# Reshaping a minibinder's interface with Mucin-6

This site on human Mucin-6 (MUC6) posed a mixed chemical problem. Its hydrophobic side chains lay among arginines, a glutamate and glutamines, so a binder had to cover greasy surface while leaving polar groups with partners or water.

Target sequence: GHCSLEGGSFVTTFDARPYRFHGTCTYILLQSPQLPEDGALMAVYDKSGVSHSETSLVAVVYLSRQDKIVISQDEVVTNNGEAKWLPYKTRNITVFRQTSTHLQMATSFGLELVVQLRPIFQAYVTVGPQFRGQTRGLCGNFNGDTTDDFTTSMGIAEGTASLFVDSWRAGNCPAALERETDPCS

Starting binder sequence: GSAEEIRKLVEDAKKELEEARRLFEEAKRLAEEGNLEEAERLLTESILELMEAIFELREAARLAGDERLTEELERLAEELLKLIIEVERLYVEIEREE

Computed backbone of the complex, before any changes:
């Protein structure tokens, strides 16, 4: 299954449903019982400096009970707030530079994340077949049916992306970290 | 109906493709003149225009009720993806020269 977060705030779900949203928060991209230690993949969006979109992706976060791995547009990778040299390895996760413009997070539990740093910060999520029908979040439910990919955090299928996306906001919108990343502009 | 919506999506995608091509050609000219920062900016804008066009073509393909039309729209989206790759290659080349 493939989910993408591309320039212009465009998303394509695991069931290939395209949509667009504009928001400045952290959103749950993927939750699943297949992710160990209550793992979740999250996406951080903030105001965009380009004319075609009000917001853009600025970071991707993998969060579990053990780790908070952040890959941000400033090309710094952190775990639990500490900057890490690449390649960076835990027991189940390896983060490494794939090319001059791409980083990859590979895992032993069937999740792969590729982040394009430049020219536009983008993310590509791949999950193994064990995730089929067992995902929640902005990447949809991976059940082969696009009609219910806009299922909210309360289990309600919506017809519009905005209500669906808003339901997947993760906790406080961390404005202090991401929205204040450029206080001089 | 859907036919009207599909036509509008395709018309918008064509306008965005035309603008993306214009930006790409202007960026090549600027790079040849040594104006590398402006060239990079136009290449980024060209990619964003192409992304807009691709998503409109994919939405049109989703709305199409005809297999031949769906395949044609998906083929066009694939051609725009190939163009994005070409634009990104130039971006990387220019970035290395800075």
């Amino acid at each position: 299954g493939h989910c993408s977060l591309e320039g212009g705030s465009f998303v394509t779900t695991f069931d290939a449903r395209p949509y667009r949203f504009h928001g400045t928060c952290t959103y749950i991209l993927l939750q699943s019982p297949q992710l160990p230690e209550d793992g979740a993949l999250m996406a951080v969006y903030d105001k965009s400096g380009v004319s075609h979109s009000e917001t853009s992706l600025v970071a991707v976060v993998y969060l579990s009970r053990q780790d908070k791995i952040v890959i941000s547009q400033d090309e710094v990778v952190t775990n639990n707030g500490e900057a890490k040299w690449l390649p960076y390895k835990t027991r189940n996760i390896t983060v490494f530079r794939q090319t001059s413009t791409h980083l990859q997070m590979a895992t032993s539990f069937g999740l792969e994340l590729v982040v394009q740093l430049r020219p536009i910060f983008q993310a590509y999520v791949t999950v193994g077949p064990q995730f089929r029908g067992q995902t929640r979040g902005l990447c949809g439910n991976f059940n082969g049916d696009t009609t219910d990919d806009f299922t909210t955090s309360m289990g309600i299928a919506e017809g519009t992306a905005s209500l669906f996306v808003d339901s997947w906001r993760a906790g406080n919108c961390p404005a202090a970290l991401e929205r204040e990343t450029d206080p001089c502009s | 109906g859907s036919a009207e919506e599909i036509r509008k999506l395709v018309e918008d995608a064509k306008k965005e493709l035309e603008e993306a091509r214009r930006l790409f050609e202007e960026a090549k000219r600027l790079a040849e003149e040594g104006n590398l920062e402006e060239a990079e900016r136009l290449l980024t804008e060209s990619i964003l225009e192409l992304m807009e066009a691709i998503f409109e073509l994919r939405e049109a393909a989703r709305l199409a009720g005809d297999e031949r039309l769906t395949e044609e729209l998906e083929r066009l989206a694939e051609e725009l993806l190939k163009l994005i790759i070409e634009v990104e290659r130039l971006y990387v080349e220019i970035e290395r020269e800075e």

Every structure and outcome here was computed, and none was measured in a laboratory.

The 98-residue binder engaged through its second and third helices. On helix 2, Thr44, Ile47 and Leu48 gathered around target Ile120, Phe55 rested on target Phe10 and Pro18, and Glu52 paired with target Arg20. On helix 3, Glu88, Tyr91 and Glu95 met target Gln116, Pro119 and Arg118, respectively. Each mutant was built from, and compared with, the best design so far, called the parent.

## 1. Leucine in place of Met51

Carrying leucine in place of Met51 on helix 2, the binder was predicted to bind about as well as the parent. Methionine lay against target Glu6, and leucine reached target Gly7 too. One hydrophobic side chain apparently served much like the other, and the swap was not kept.

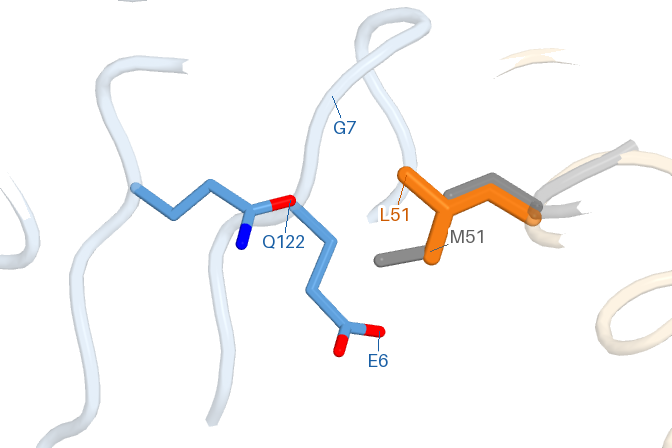
Leucine (orange) in place of binder Met51 (gray), with target Glu6, Gly7 and Gln122 (blue). Dashes in these pictures mark polar contacts in a single prediction; the text follows the consensus of the predictions, so the two can differ.

## 2. Isoleucine at 44, leucine at 51

With isoleucine in place of Thr44 and leucine in place of Met51, modelled binding showed a gain over the parent. Ile44 touched target Ile120, as threonine had. Leu51 added target Gly7 and Phe10 to the Glu6 contact, and binder Glu45 settled against target His52.

Since Leu51 alone had been neutral, the comparison pointed to Ile44, perhaps as a greasier partner for the target's isoleucine in this setting. This mutant became the parent.

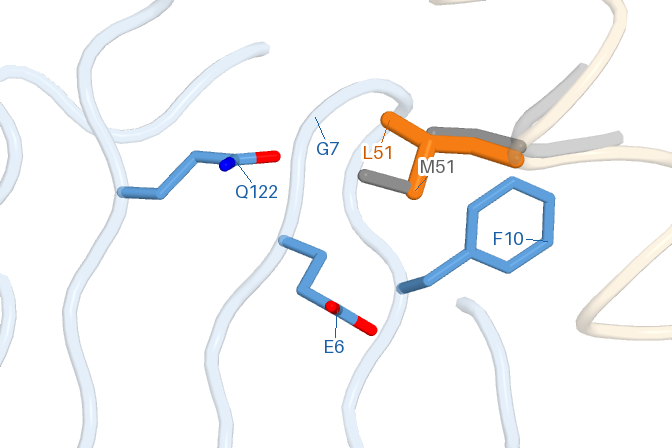
Leucine in place of binder Met51, with target Glu6, Gly7, Phe10 and Gln122.

## 3. Phenylalanine at 47, leucine at 95

The mutant with phenylalanine in place of Ile47 and leucine in place of Glu95 looked, in the prediction, like a large step backward. Ile47 had fitted against target Pro119 and Ile120, and Glu95 had formed a salt bridge with target Arg118. The mutant could not be placed reliably on the target. Crowding by the ring or loss of the charge pair could have been responsible, and both swaps were dropped.

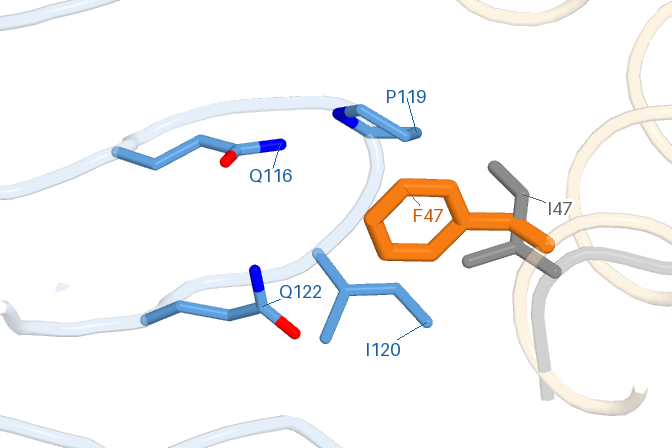
Phenylalanine in place of binder Ile47, with target Gln116, Pro119, Ile120 and Gln122.

## 4. Threonine at 44, tyrosine at 92

Carrying threonine in place of Ile44 and tyrosine in place of Val92, the binder was expected to bind much like the parent. Position 44 stayed against target Ile120. On helix 3, valine had only grazed target Thr101, whereas tyrosine leaned on target Thr101 and Pro119 and hydrogen-bonded to Gln116 and the Arg118 backbone. These contacts may have added little, or merely offset the loss of isoleucine. The parent stood.

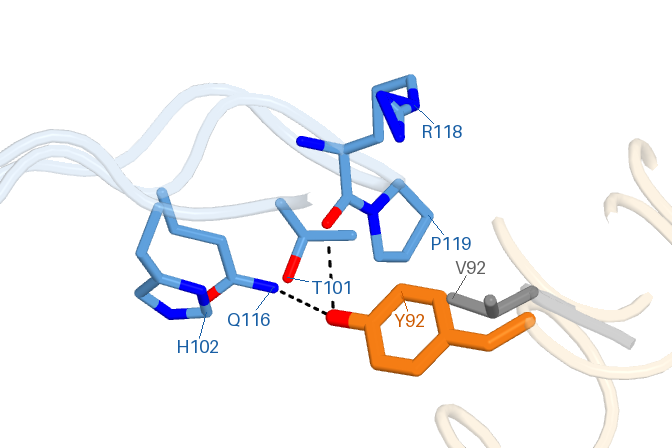
Tyrosine in place of binder Val92, with target Thr101, Gln116, Arg118 and Pro119.

## 5. Threonine at 44, arginine at 81

For threonine in place of Ile44 and arginine in place of Leu81, the computed result was a gain in binding over the parent. Thr44 still met target Ile120. Leu81, on helix 3, had made no lasting target contact, but the long, positive arginine formed a salt bridge with target Glu6. Binder Arg58 gave up its own bridge to that glutamate and lay against target Thr12.

Only Arg81 distinguished this design from mutant 1, making it the likely source of the gain. The new parent carried Leu51 and Arg81, with Thr44 restored.

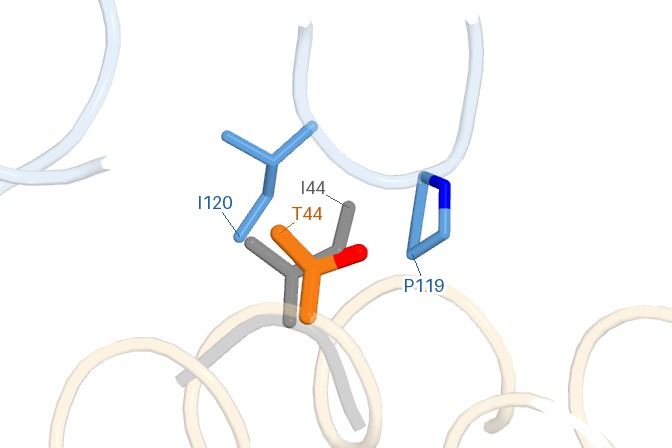
Threonine in place of binder Ile44, with target Pro119 and Ile120.

## 6. Leucine at 81, phenylalanine at 84

The mutant with leucine in place of Arg81 and phenylalanine in place of Ile84 looked like a severe predicted setback. No dependable bound arrangement emerged. Leucine could not replace the bridge to target Glu6, but earlier designs had docked with Leu81. Ile84 had no stable target contact, so the bulkier ring may have disturbed the binder's own packing or its approach. Neither swap was kept.

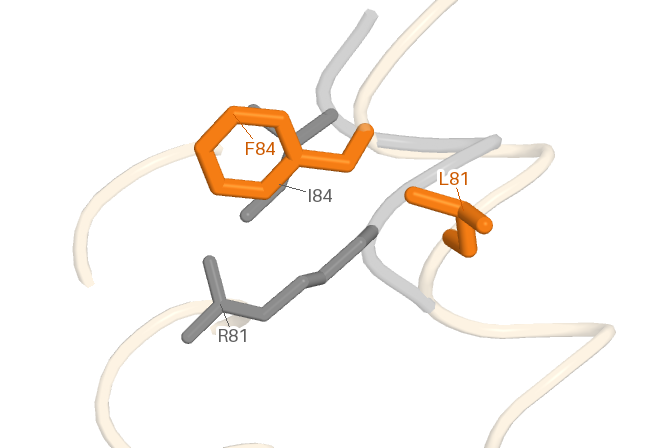
Leucine and phenylalanine in place of binder Arg81 and Ile84, with the old binder laid onto the new pose and no target residue near enough to draw.

## 7. Tyrosines at 48 and 62, tryptophan at 51

Carrying tyrosine in place of Leu48, tryptophan in place of Leu51 and tyrosine in place of Arg62, the binder was predicted to be about level with the parent. Tyr48 kept leucine's target neighbours, and Trp51 added a hydrogen bond to target Gln122. Tyr62 replaced a like-charge encounter with target Arg17 by a hydrogen bond and packing.

However, binder Thr44 left target Ile120, and binder Arg58 left target Thr12. Gains and losses along helix 2 may have cancelled, and the parent remained.

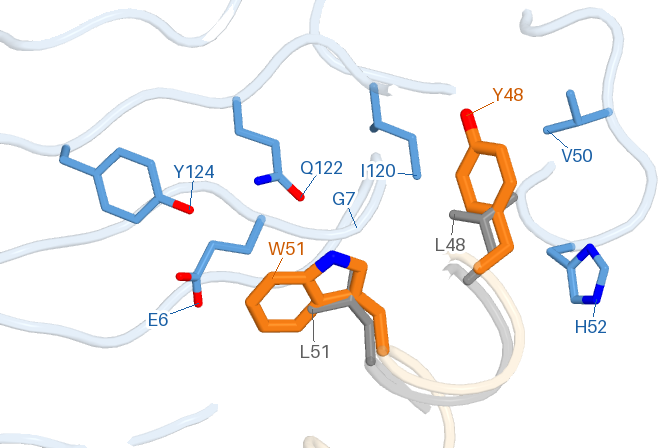
Tryptophan and tyrosine in place of binder Leu51 and Leu48, with target Glu6, Gly7, Val50, His52, Ile120 and Gln122.

## 8. Tyrosine at 41, methionine at 44, leucine at 81

With tyrosine in place of Arg41, methionine in place of Thr44 and leucine in place of Arg81, modelled binding showed a loss relative to the parent. Position 41 went from no regular contact to brushing target Ser51. Met44 only skimmed target Val50, Pro119 and Ile120, where threonine had sat against Ile120, and Leu81 lost the bridge to target Glu6. Looser packing and the missing charge were both plausible causes. The mutant was set aside.

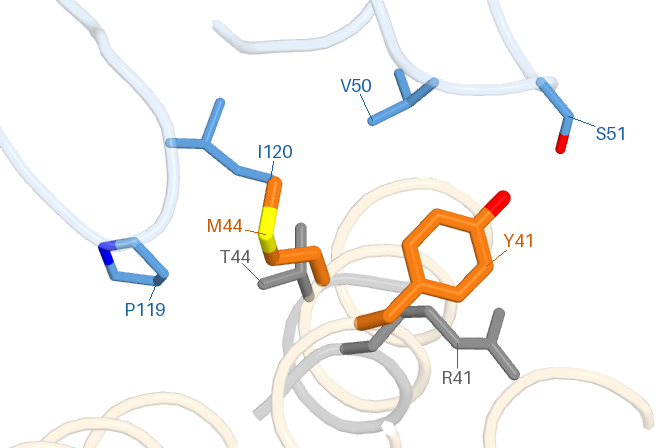
Methionine and tyrosine in place of binder Thr44 and Arg41, with target Val50, Ser51, Pro119 and Ile120.

## 9. Leucines at 81 and 95, glutamate at 96

The mutant with leucine in place of both Arg81 and Glu95, and glutamate in place of Arg96, looked like a step backward in the prediction. Leu95 still touched target Arg118 but could not pair with its charge, and Leu81 lost hold of target Glu6. Position 96, previously out of contact, just reached target Ser100. The lost salt bridges probably mattered, though no swap was isolated, and none was retained.

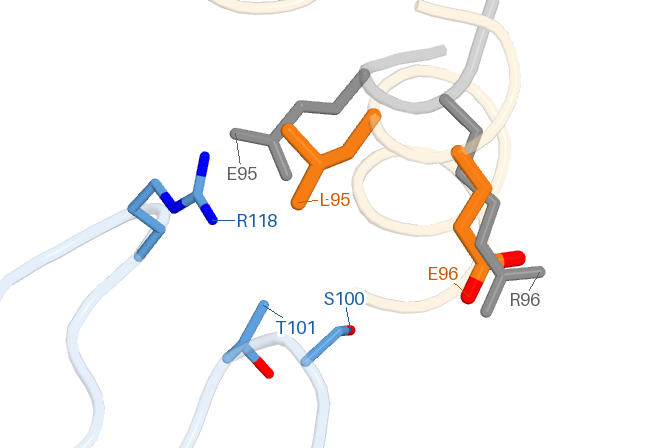
Leucine and glutamate in place of binder Glu95 and Arg96, with target Ser100, Thr101 and Arg118.

## 10. Tyrosine at 48, leucine at 81

Carrying tyrosine in place of Leu48 and leucine in place of Arg81, the binder was expected to be little different from the parent. Tyr48 covered target Gly7, Val50, His52 and Ile120, as leucine had. Position 81 lost its bridge to target Glu6, while binder Arg58 moved from target Thr12 to that glutamate, perhaps compensating in part. The parent was unchanged.

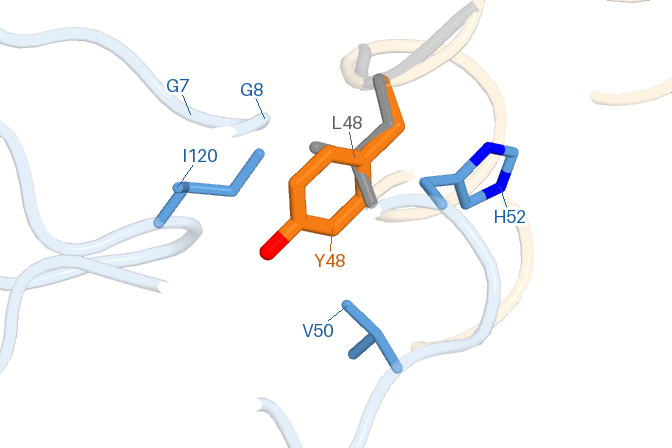
Tyrosine in place of binder Leu48, with target Gly7, Gly8, Val50, His52 and Ile120.

## 11. Tyrosine in place of Leu48

For tyrosine in place of Leu48 alone, computed binding showed a slight gain over the parent. The ring met the same target residues as leucine, and binder Glu49 lost its hydrogen bond to target His52. The contacts did not explain the gain, although a broad ring might cover this patch more fully.

Comparison with mutant 10, which differed only at position 81, again favored arginine. Tyr48 joined Leu51 and Arg81 in the parent.

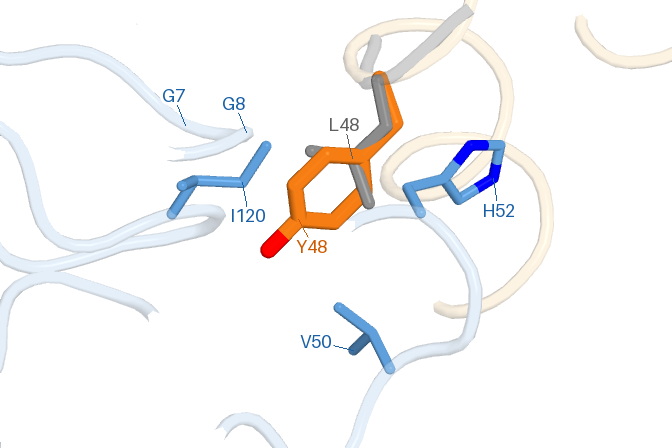
Tyrosine in place of binder Leu48, beside target Gly7, Gly8, Val50, His52 and Ile120.

## 12. Glutamate at 22, tyrosine at 62

Honestly, the mutant with glutamate in place of Arg22 and tyrosine in place of Arg62 looked like a wash in the prediction. Position 22, on helix 1, stayed out of the interface. Tyr62 removed a positive charge beside target Arg17 and spread onto target Pro18 and Thr146, while binder Glu59 paired with that arginine. Lost packing elsewhere, including binder Leu51 on target Phe10, may have balanced this. Neither swap went forward.

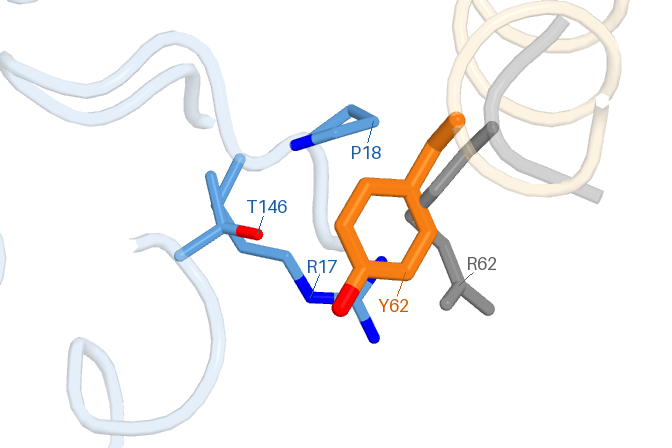
Tyrosine in place of binder Arg62, with target Arg17, Pro18 and Thr146.

## 13. Leucines at 48 and 81, phenylalanine at 88

Carrying leucine in place of both Tyr48 and Arg81, and phenylalanine in place of Glu88, the binder was predicted to be far weaker than the parent. Leu48 kept the same neighbours, and Leu81 gave up target Glu6. Phe88 rested on target Thr101 and Pro119 but forfeited glutamate's hydrogen bond to target Gln116.

Apart from Phe88, this was mutant 1, so undoing earlier gains probably explained part of the drop. Losing the polar partner may have deepened it. The parent stood.

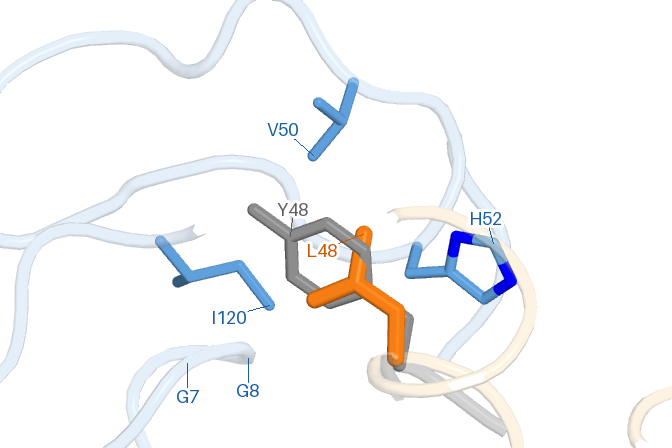
Leucine in place of binder Tyr48, with target Gly7, Gly8, Val50, His52 and Ile120.

## 14. Glutamate at 3, tyrosine at 62

With glutamate in place of Ala3 and tyrosine in place of Arg62, modelled binding showed a loss relative to the parent. Position 3, on helix 1, engaged the target in neither form. Tyr62 again traded like-charge proximity for packing across target Arg17, Pro18 and Thr146, while binder Leu51 lost target Phe10 and binder Phe55 shifted off target Tyr19. Other Tyr62 mutants had been neutral, so the cause remained unclear. Both swaps were discarded.

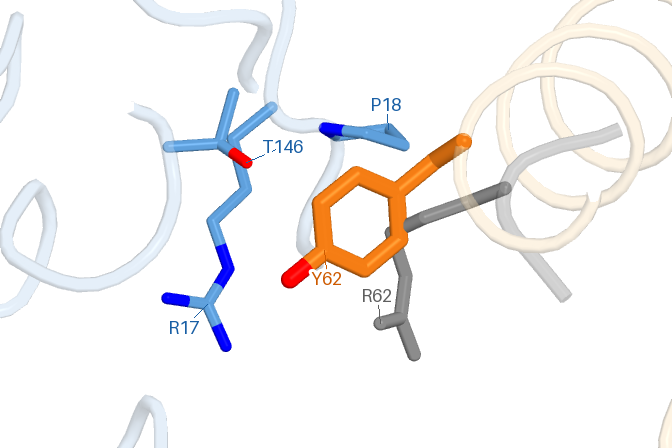
Tyrosine in place of binder Arg62, beside target Arg17, Pro18 and Thr146.

## What this target wanted

The best design was mutant 11, carrying Tyr48, Leu51 and Arg81. It was predicted to bind far better than the start, with a confidently modelled interface.

Final binder sequence: GSAEEIRKLVEDAKKELEEARRLFEEAKRLAEEGNLEEAERLLTESIYELLEAIFELREAARLAGDERLTEELERLAEELRKLIIEVERLYVEIEREE

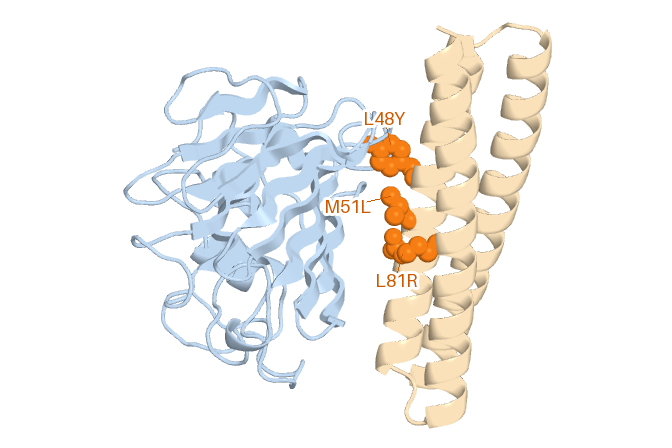
The final complex, with the target pale blue, the binder pale orange and the changed side chains Tyr48, Leu51 and Arg81 as orange spheres.

The predictions favored a largely hydrophobic face on helix 2: threonine or isoleucine at 44 and isoleucine at 47 against target Ile120, tyrosine narrowly over leucine at 48, and Leu51 and aromatic Phe55 over target Phe10. Around it they favored complementary polar groups. The best supported was Arg81 opposite target Glu6. Binder glutamates 52, 88 and 95 served target Arg20, Gln116 and Arg118, and binder Arg58 hydrogen-bonded to target Thr12, though none of these was tested alone.

The predictions argued against combinations that put phenylalanine at 47, 84 or 88, or removed the charge at 95. Mutants with larger rings at 51, 62 or 92 gained contacts without any net predicted benefit, so extra contact alone was a poor guide.